Researcher: How does a nanobody grip a largely helical surface where arginines and lysines sit among hydrophobic side chains? The target is a TerB family tellurite resistance protein from Cryomorphaceae.

Target sequence: MEATLSKDTVALIDKLKSLVEKKGIVKDDVVKLLTELRPHFIEQKEPLITRVTRLTAEYIDDKGTFDINLLAEEDEEGNIDQDIDMNSEDSFNDVKENFLYLLDLFAHPENSVNKEELQRIKAIYLDRDMF

Starting nanobody: QVQLVESGGGLAKPGGSLRLSCVATGTGFNIIFMGWYRQAPGKDRELVAEIFINGVLEYADSVKGRFTISRDDAKNAVYLQMSDLKSEDTAVYYCNIDAVPISGSPGVGRDYWGQGTRVTVSS

Predicted complex (target, then binder):
């Protein structure tokens, strides 16, 4: 499958993935790279990713981390906890895993399942009054 | 400072039509998105339609084929033509824009919301 993104866009996504893999969410570095990335999505006419990129940068700038559990599953009662337990010993890896999942969605804008996931993430931000 | 002025709401019968308008006032910004969200009593605010700076459109599945969004960049305006209205369309409709200062990076945007205009569809 050929990615539809420019080489410069792919390079920025890879740079951000590498940073997060190595250091987790370093607030100022991650916000800076997301801010640099957004104009590329605007140019490539990726409206959903364009919105989610900014909202993610604002969320991390405000909260200092990415404590949203995008990979959350329903419990036996049908409830979904969309928050990562930041008091857990697993929190660092959970934050990292969830943010890298988001970046994988950004990297494949042609995938319709990824579009559905990005719409869900946008709705999470709307429910949290991020916009 | 950006301010949004909404108009065009009101009462309609099922199968009827309304046209919503929203004008962004102020200077010194570029609009990346313009669009409409709605909120019915007791429900979450949901996307209705939005239009991207380069003309790409997004519609909620529930309004596809019935609603048409358009923008007029000369006026910084967005319009929602609503046709074949249904009782389920009853809600407060909010204009939303994502705007960037002209002297700023496009990565640094901000959302602005209108005060809302009520649309009621009843038999």
């Amino acid at each position: 499958m050929e990615a539809t993104l420019s080489k410069d866009t792919v390079a920025l996504i890879d740079k951000l993935k590498s940073l997060v893999e190595k250091k987790g969410i370093v607030k100022d570095d991650v916000v800076k790279l997301l801010t640099e990335l957004r104009p590329h999505f605007i140019e490539q006419k990726e409206p959903l990713i364009t919105r989610v990129t900014r909202l993610t940068a604002e969320y991390i700038d405000d909260k200092g981390t990415f404590d949203i559990n995008l990979l959350a599953e329903e419990d036996e009662e049908g409830n979904i906890d969309q928050d990562i337990d930041m008091n857990s010993e697993d929190s660092f890896n959970d934050v990292k895993e969830n943010f890298l999942y988001l970046l994988d969605l950004f990297a494949h804008p042609e995938n319709s399942v990824n579009k559905e996931e990005l719409q869900r993430i946008k709705a999470i931000y709307l429910d949290r009054d991020m916009f | 400072q950006v301010q949004l002025v909404e108009s065009g709401g009101g009462l309609a019968k099922p199968g009827g039509s309304l046209r919503l308008s929203c004008v962004a006032t102020g200077t010194g910004f570029n609009i990346i998105f313009m669009g409409w969200y709605r909120q019915a009593p007791g429900k979450d605010r949901e996307l209705v339609a939005e239009i991207f700076i380069n003309g790409v459109l997004e519609y909620a599945d529930s309004v596809k084929g019935r609603f048409t969004i358009s923008r007029d960049d000369a006026k910084n305006a967005v319009y929602l033509q609503m046709s074949d209205l249904k009782s389920e369309d009853t809600a407060v409709y909010y204009c939303n824009i994502d705007a960037v200062p002209i002297s700023g990076s496009p990565g640094v945007g901000r959302d602005y919301w209108g005060q809302g205009t009520r649309v009621t569809v009843s038999s």

Modeller: Structures and binding effects here are all model predictions, with no assay behind them. Numbering is sequential along each chain, and every swap is in the binder.

Researcher: Ile102 in CDR3 has no steady target contact. Would you expect I102Y to help engagement?

Modeller: No, predicted engagement seems unaffected. Tyrosine finds no steady partner either, so the starting design remains the incumbent.

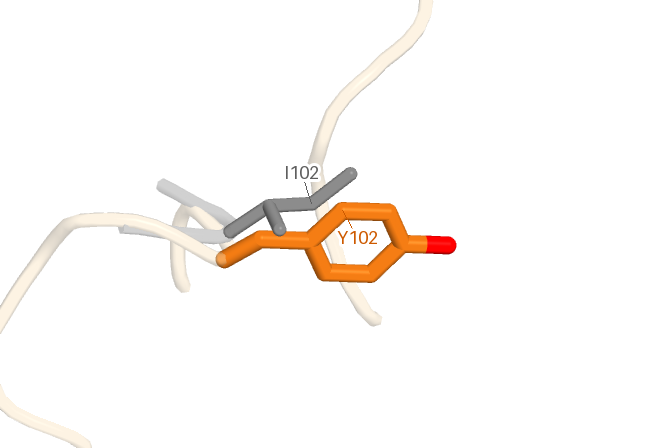
I102Y, with no target residue near enough to draw; close-ups show old side chains gray, new ones orange and target residues blue. Each close-up shows one of several predicted models, with close polar atoms joined by dashes; some don't hold up in repeat predictions, and the text doesn't count them.

Researcher: Asp98 in CDR3 forms salt bridges with target Arg38, Arg51 and Arg54. How does D98Q alter recognition?

Modeller: Predicted recognition worsens greatly, and the candidate has no reliable docking position. Glutamine can hydrogen-bond, but probably cannot offset the clustered positive charge.

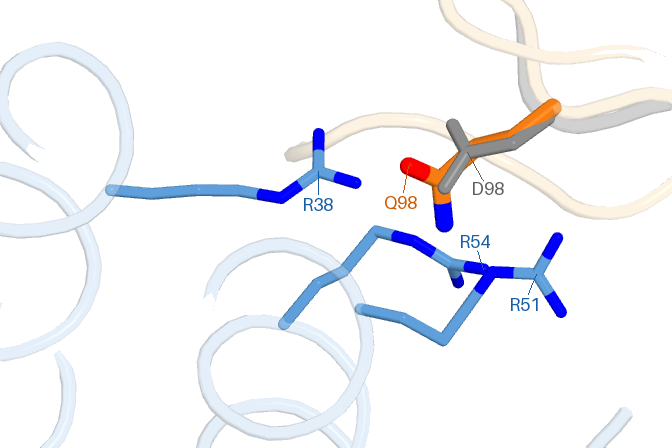
D98Q, overlaid on the earlier pose, beside target Arg38, Arg51 and Arg54.

Researcher: D98H replaces that same aspartate. Which binds more tightly, candidate or incumbent?

Modeller: The incumbent, by a wide predicted margin. No trustworthy complex emerges. Histidine also lacks the negative charge, which suggests these arginines need an acid.

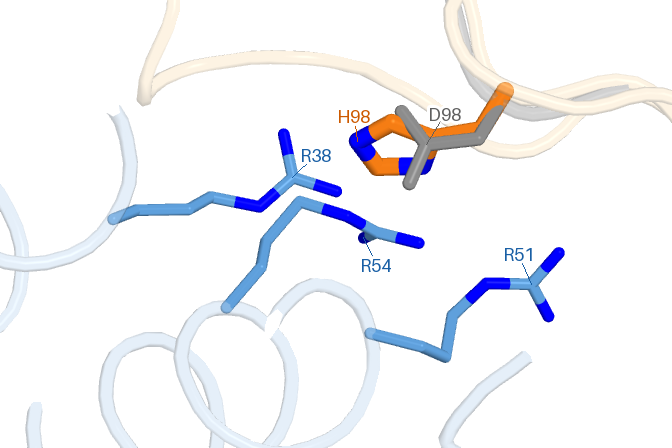
D98H, overlaid on the earlier pose, beside target Arg38, Arg51 and Arg54.

Researcher: Gly104 in CDR3 makes no lasting target contact. Would G104S mature affinity?

Modeller: Yes, predicted affinity rises, and this becomes the incumbent. Serine makes no steady contact itself, but binder Val108 gains a backbone hydrogen bond to target Arg38. Replacing flexible glycine may settle the loop.

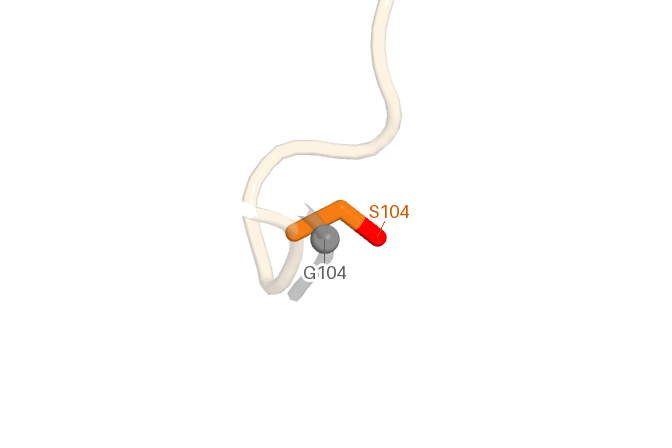
G104S, with no target residue close enough to show.

Researcher: Phe52 in CDR2 rests against target Ile42, Lys45, Pro47 and Thr50. Asp98 now bridges target Arg38 and Arg54, while Ile102 remains free. Do F52L, D98E and I102Y together reduce affinity?

Modeller: No, they raise predicted affinity, and all three carry forward. Leu52 touches only target Lys45 and Pro47, and binder Val56 gains contact with that lysine. Glu98 keeps both bridges and packs against target Arg54, perhaps through its extra reach. Tyr102 still has no partner. No single swap can take the credit.

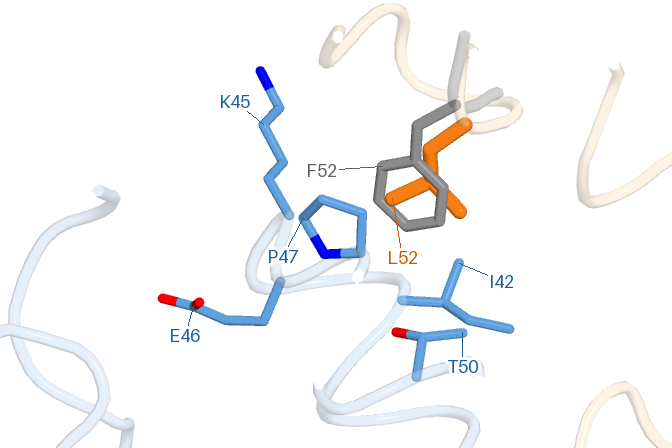
F52L among target Ile42, Lys45, Glu46, Pro47 and Thr50.

Researcher: Val56 in CDR2 contacts target Lys45 and Pro47. In CDR3, Pro106 has a backbone hydrogen bond to target Arg38 and leans on Pro39, while Gly107 grazes those two and Thr35. Is combining V56Q, P106Q and G107D neutral?

Modeller: No, it is predicted to be very detrimental. Gln56 keeps its neighbours, but Gln106 and Asp107 have no steady contacts. Binder Val108 trades its bond to target Arg38 for packing on Ala57 and Glu58, and binder Asp111 nears that like-charged glutamate. CDR3 seems displaced, though the blame cannot be assigned to one swap.

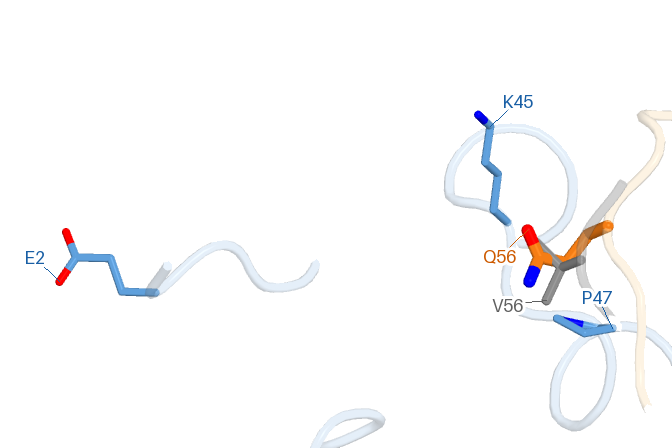
V56Q near target Glu2, Lys45 and Pro47.

Researcher: The binder's own Glu58, in CDR2, lies against target Leu48. Should E58N help engagement?

Modeller: No, it should hinder it in the model. Asn58 touches target Pro47 instead, and binder Asn54 loses target Lys45, despite some new packing elsewhere. A short polar side chain probably covers the leucine poorly.

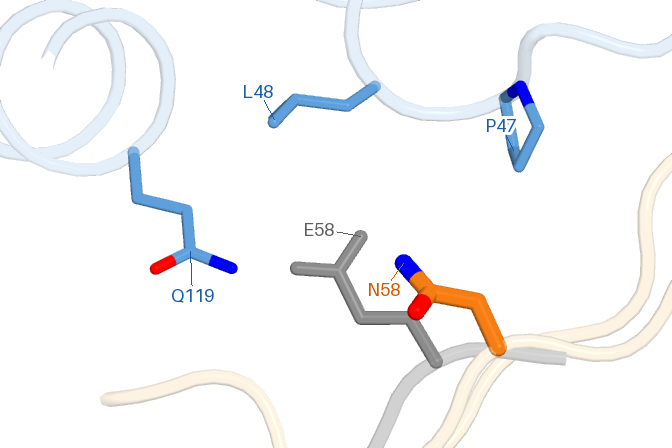
E58N near target Pro47, Leu48 and Gln119.

Researcher: Phe33 in CDR1 sits on target Pro47, Thr50 and Arg51. Pro106 holds target Arg38 and Pro39, and Gly109 in CDR3 brushes target Arg38, Arg54 and Glu58. How do F33M, P106G and G109L alter recognition?

Modeller: Predicted recognition deteriorates sharply, with no dependable binding mode. Losing the aromatic face, loosening the loop or crowding it with leucine could each contribute.

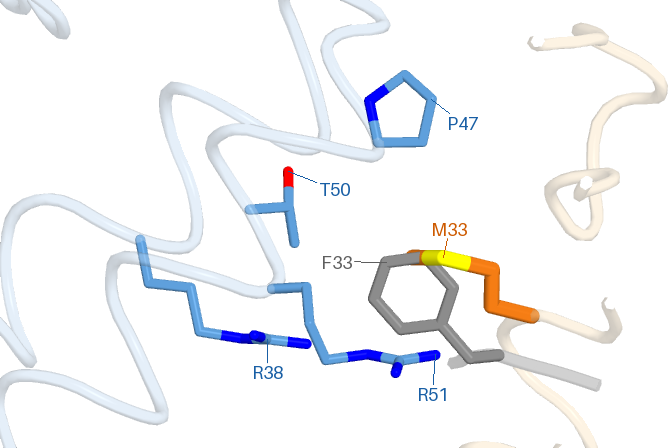
F33M beside target Arg38, Pro47, Thr50 and Arg51.

Researcher: Leu52 meets target Lys45 and Pro47, binder Glu58 meets target Leu48, and Pro106 meets target Arg38 and Pro39. With L52Y, E58Y and P106I, does candidate or incumbent bind more tightly?

Modeller: The incumbent is predicted to be far tighter. The candidate cannot be placed with confidence. The tyrosines may crowd CDR2, or CDR3 may miss its proline; the effects are inseparable here.

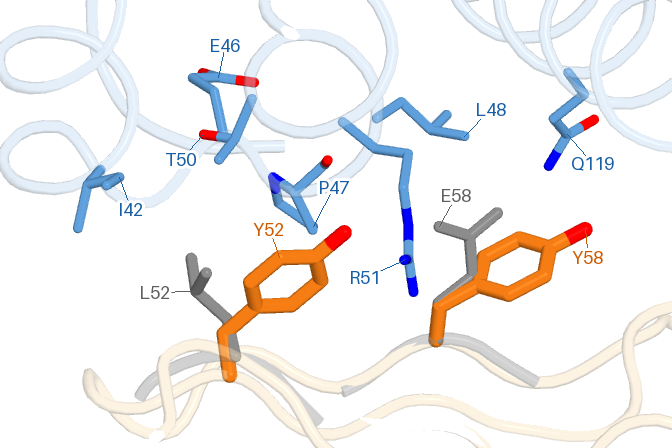
L52Y and E58Y, overlaid on the earlier pose, near target Ile42, Pro47, Leu48, Arg51 and Gln119.

Researcher: Glu50 in CDR2 forms salt bridges with target Arg51 and Lys122. Would E50Y mature affinity?

Modeller: No, it severely erodes predicted affinity and leaves the docking uncertain. Tyrosine presumably puts a bulky neutral ring where two positive groups had a countercharge.

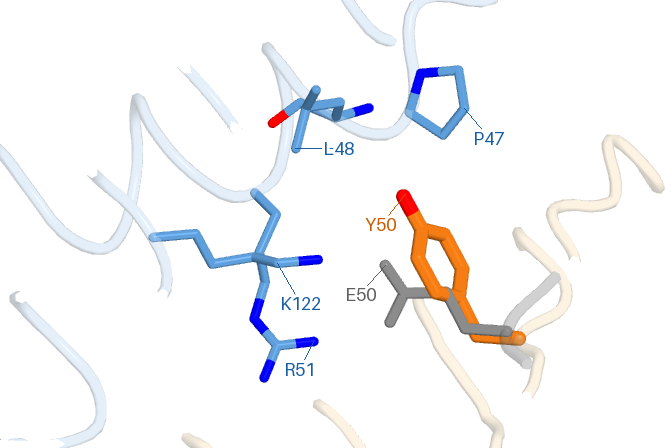
E50Y beside target Pro47, Leu48, Arg51 and Lys122.

Researcher: Asn54 in CDR2 hydrogen-bonds to the backbone of target Ile42 and touches Lys45. Does N54D reduce affinity?

Modeller: Yes, predicted affinity falls. Asp54 still touches the lysine, but loses the hydrogen bond and gains no salt bridge. Asparagine's amide can donate to a backbone carbonyl and aspartate cannot, which is the likely reason.

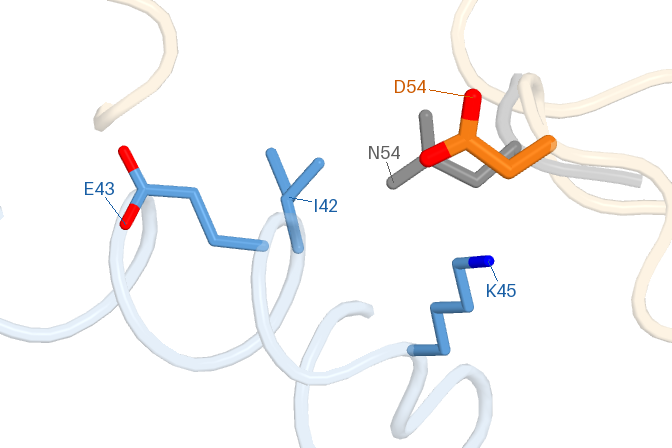
N54D near target Ile42, Glu43 and Lys45.

Researcher: Asp111 in CDR3 bridges target Arg51 and Arg54 and contacts Phe131. Is D111R neutral?

Modeller: No, it is highly detrimental in the prediction. Arg111 pairs with target Glu58, but loses both original bridges and sits near positively charged Arg54. Binder Tyr37 also lets go of target Lys122 and Leu126. The new pairing apparently cannot make up for this.

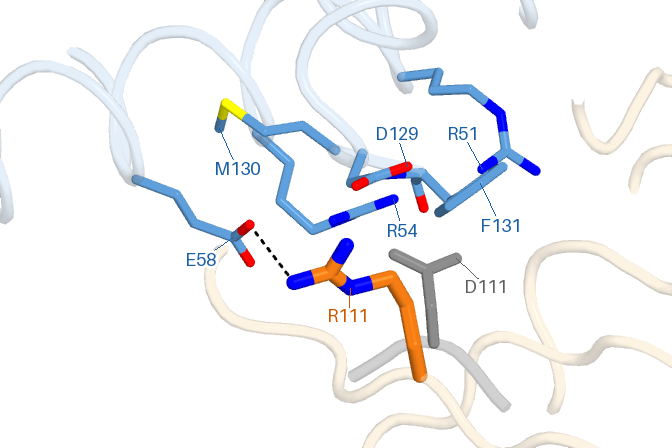
D111R among target Arg51, Arg54, Glu58 and Phe131.

Researcher: Would you expect D111E, at the same arginine-pairing position, to help engagement?

Modeller: No, it should hinder it badly, according to the model. Glu111 keeps both bridges and packs on target Arg54 instead of Phe131, while binder Asn54 loses target Lys45. Those changes hardly explain so large a drop. The position may need aspartate's length as well as its charge.

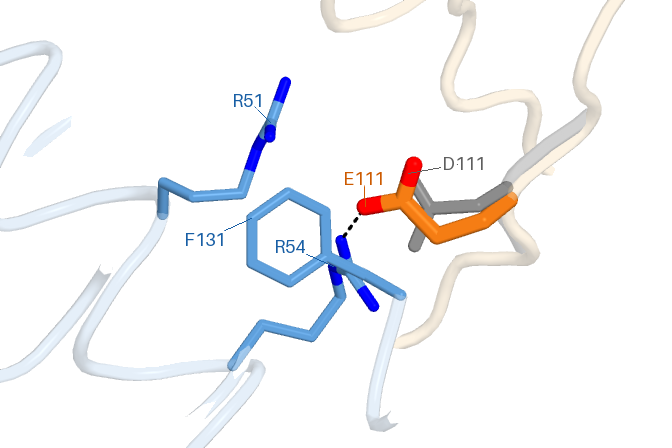
D111E beside target Arg51, Arg54 and Phe131.

Researcher: Leu52 contacts target Lys45 and Pro47, Gly109 skims the target, and Asp111 holds the arginine pair. How do L52K, G109P and D111N alter recognition?

Modeller: Predicted recognition becomes much poorer, with no credible arrangement of the complex. Lysine would sit by target Lys45, proline restricts the backbone, and asparagine removes a charge. Any of them could be responsible.

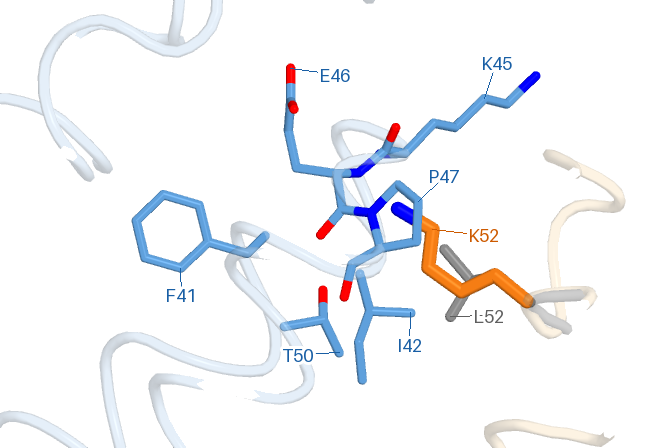
L52K, overlaid on the earlier pose, near target Ile42, Lys45, Pro47 and Thr50.

Researcher: E58L replaces the binder glutamate resting on target Leu48. Which binds more tightly, candidate or incumbent?

Modeller: The candidate, as predicted, so it becomes the incumbent. Leu58 packs on the same leucine. A nonpolar partner probably suits that patch better than either glutamate or asparagine, and avoids the cost of partly burying a charge.

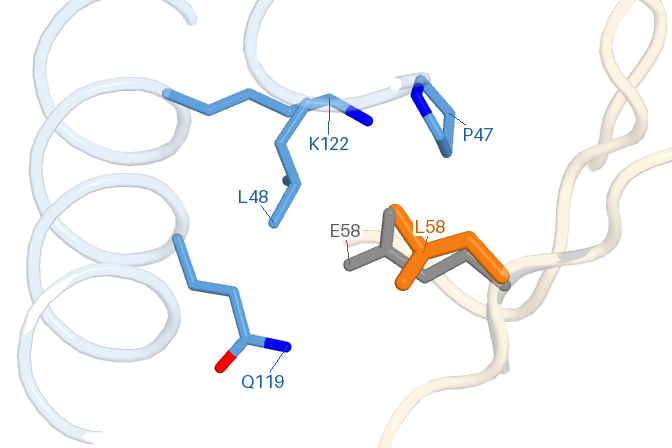
E58L near target Pro47, Leu48, Gln119 and Lys122.

Researcher: Asp111 still bridges target Arg51 and Arg54 and touches Phe131. Would D111Y mature affinity?

Modeller: No, predicted affinity drops steeply, and no convincing complex forms. Tyrosine is both larger and uncharged, again suggesting that a short acid fits here.

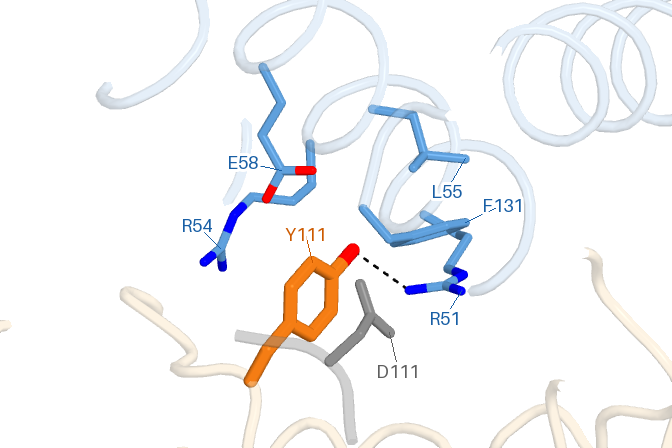
D111Y among target Arg51, Arg54, Leu55, Glu58 and Phe131.

Researcher: Which design comes out best overall?

Modeller: The one carrying F52L, E58L, D98E, I102Y and G104S. It is predicted to bind far better than the start, with a confidently modelled interface.

Final sequence: QVQLVESGGGLAKPGGSLRLSCVATGTGFNIIFMGWYRQAPGKDRELVAEILINGVLLYADSVKGRFTISRDDAKNAVYLQMSDLKSEDTAVYYCNIEAVPYSSSPGVGRDYWGQGTRVTVSS

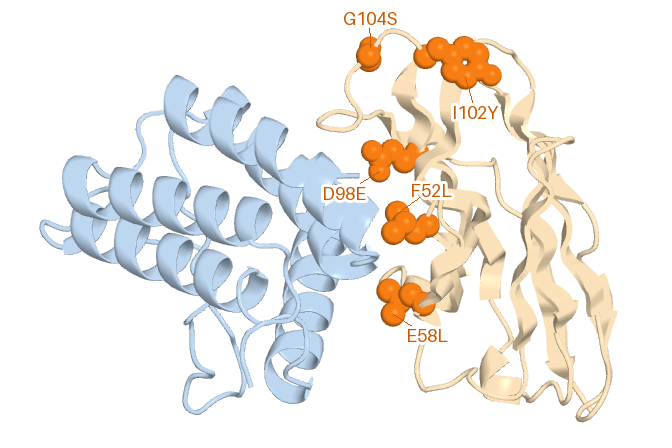
The final complex, with the target pale blue, the binder pale orange and side chains changed from the start as orange spheres.

Researcher: What does this target want from a binder?

Modeller: The predictions favor acids facing target Arg38, Arg51, Arg54 and Lys122: binder Glu50, glutamate or aspartate at 98, and specifically aspartate at 111. Around them, binder Phe33, Leu52 and Val56 cover the target's Pro47 region, Leu58 meets target Leu48, and Asn54 bonds to the target backbone. Framework Tyr37 and Trp113 lie on target Leu126 and Phe131, though neither was varied.

In CDR3, they favor Ser104 and keeping the backbone bonds from Pro106 and Val108 to target Arg38, although the proline was never swapped alone. Position 102 seems indifferent between isoleucine and tyrosine. They argue against neutralising or reversing those key acids, lengthening Asp111, putting aspartate at 54, or placing a short polar side chain at 58.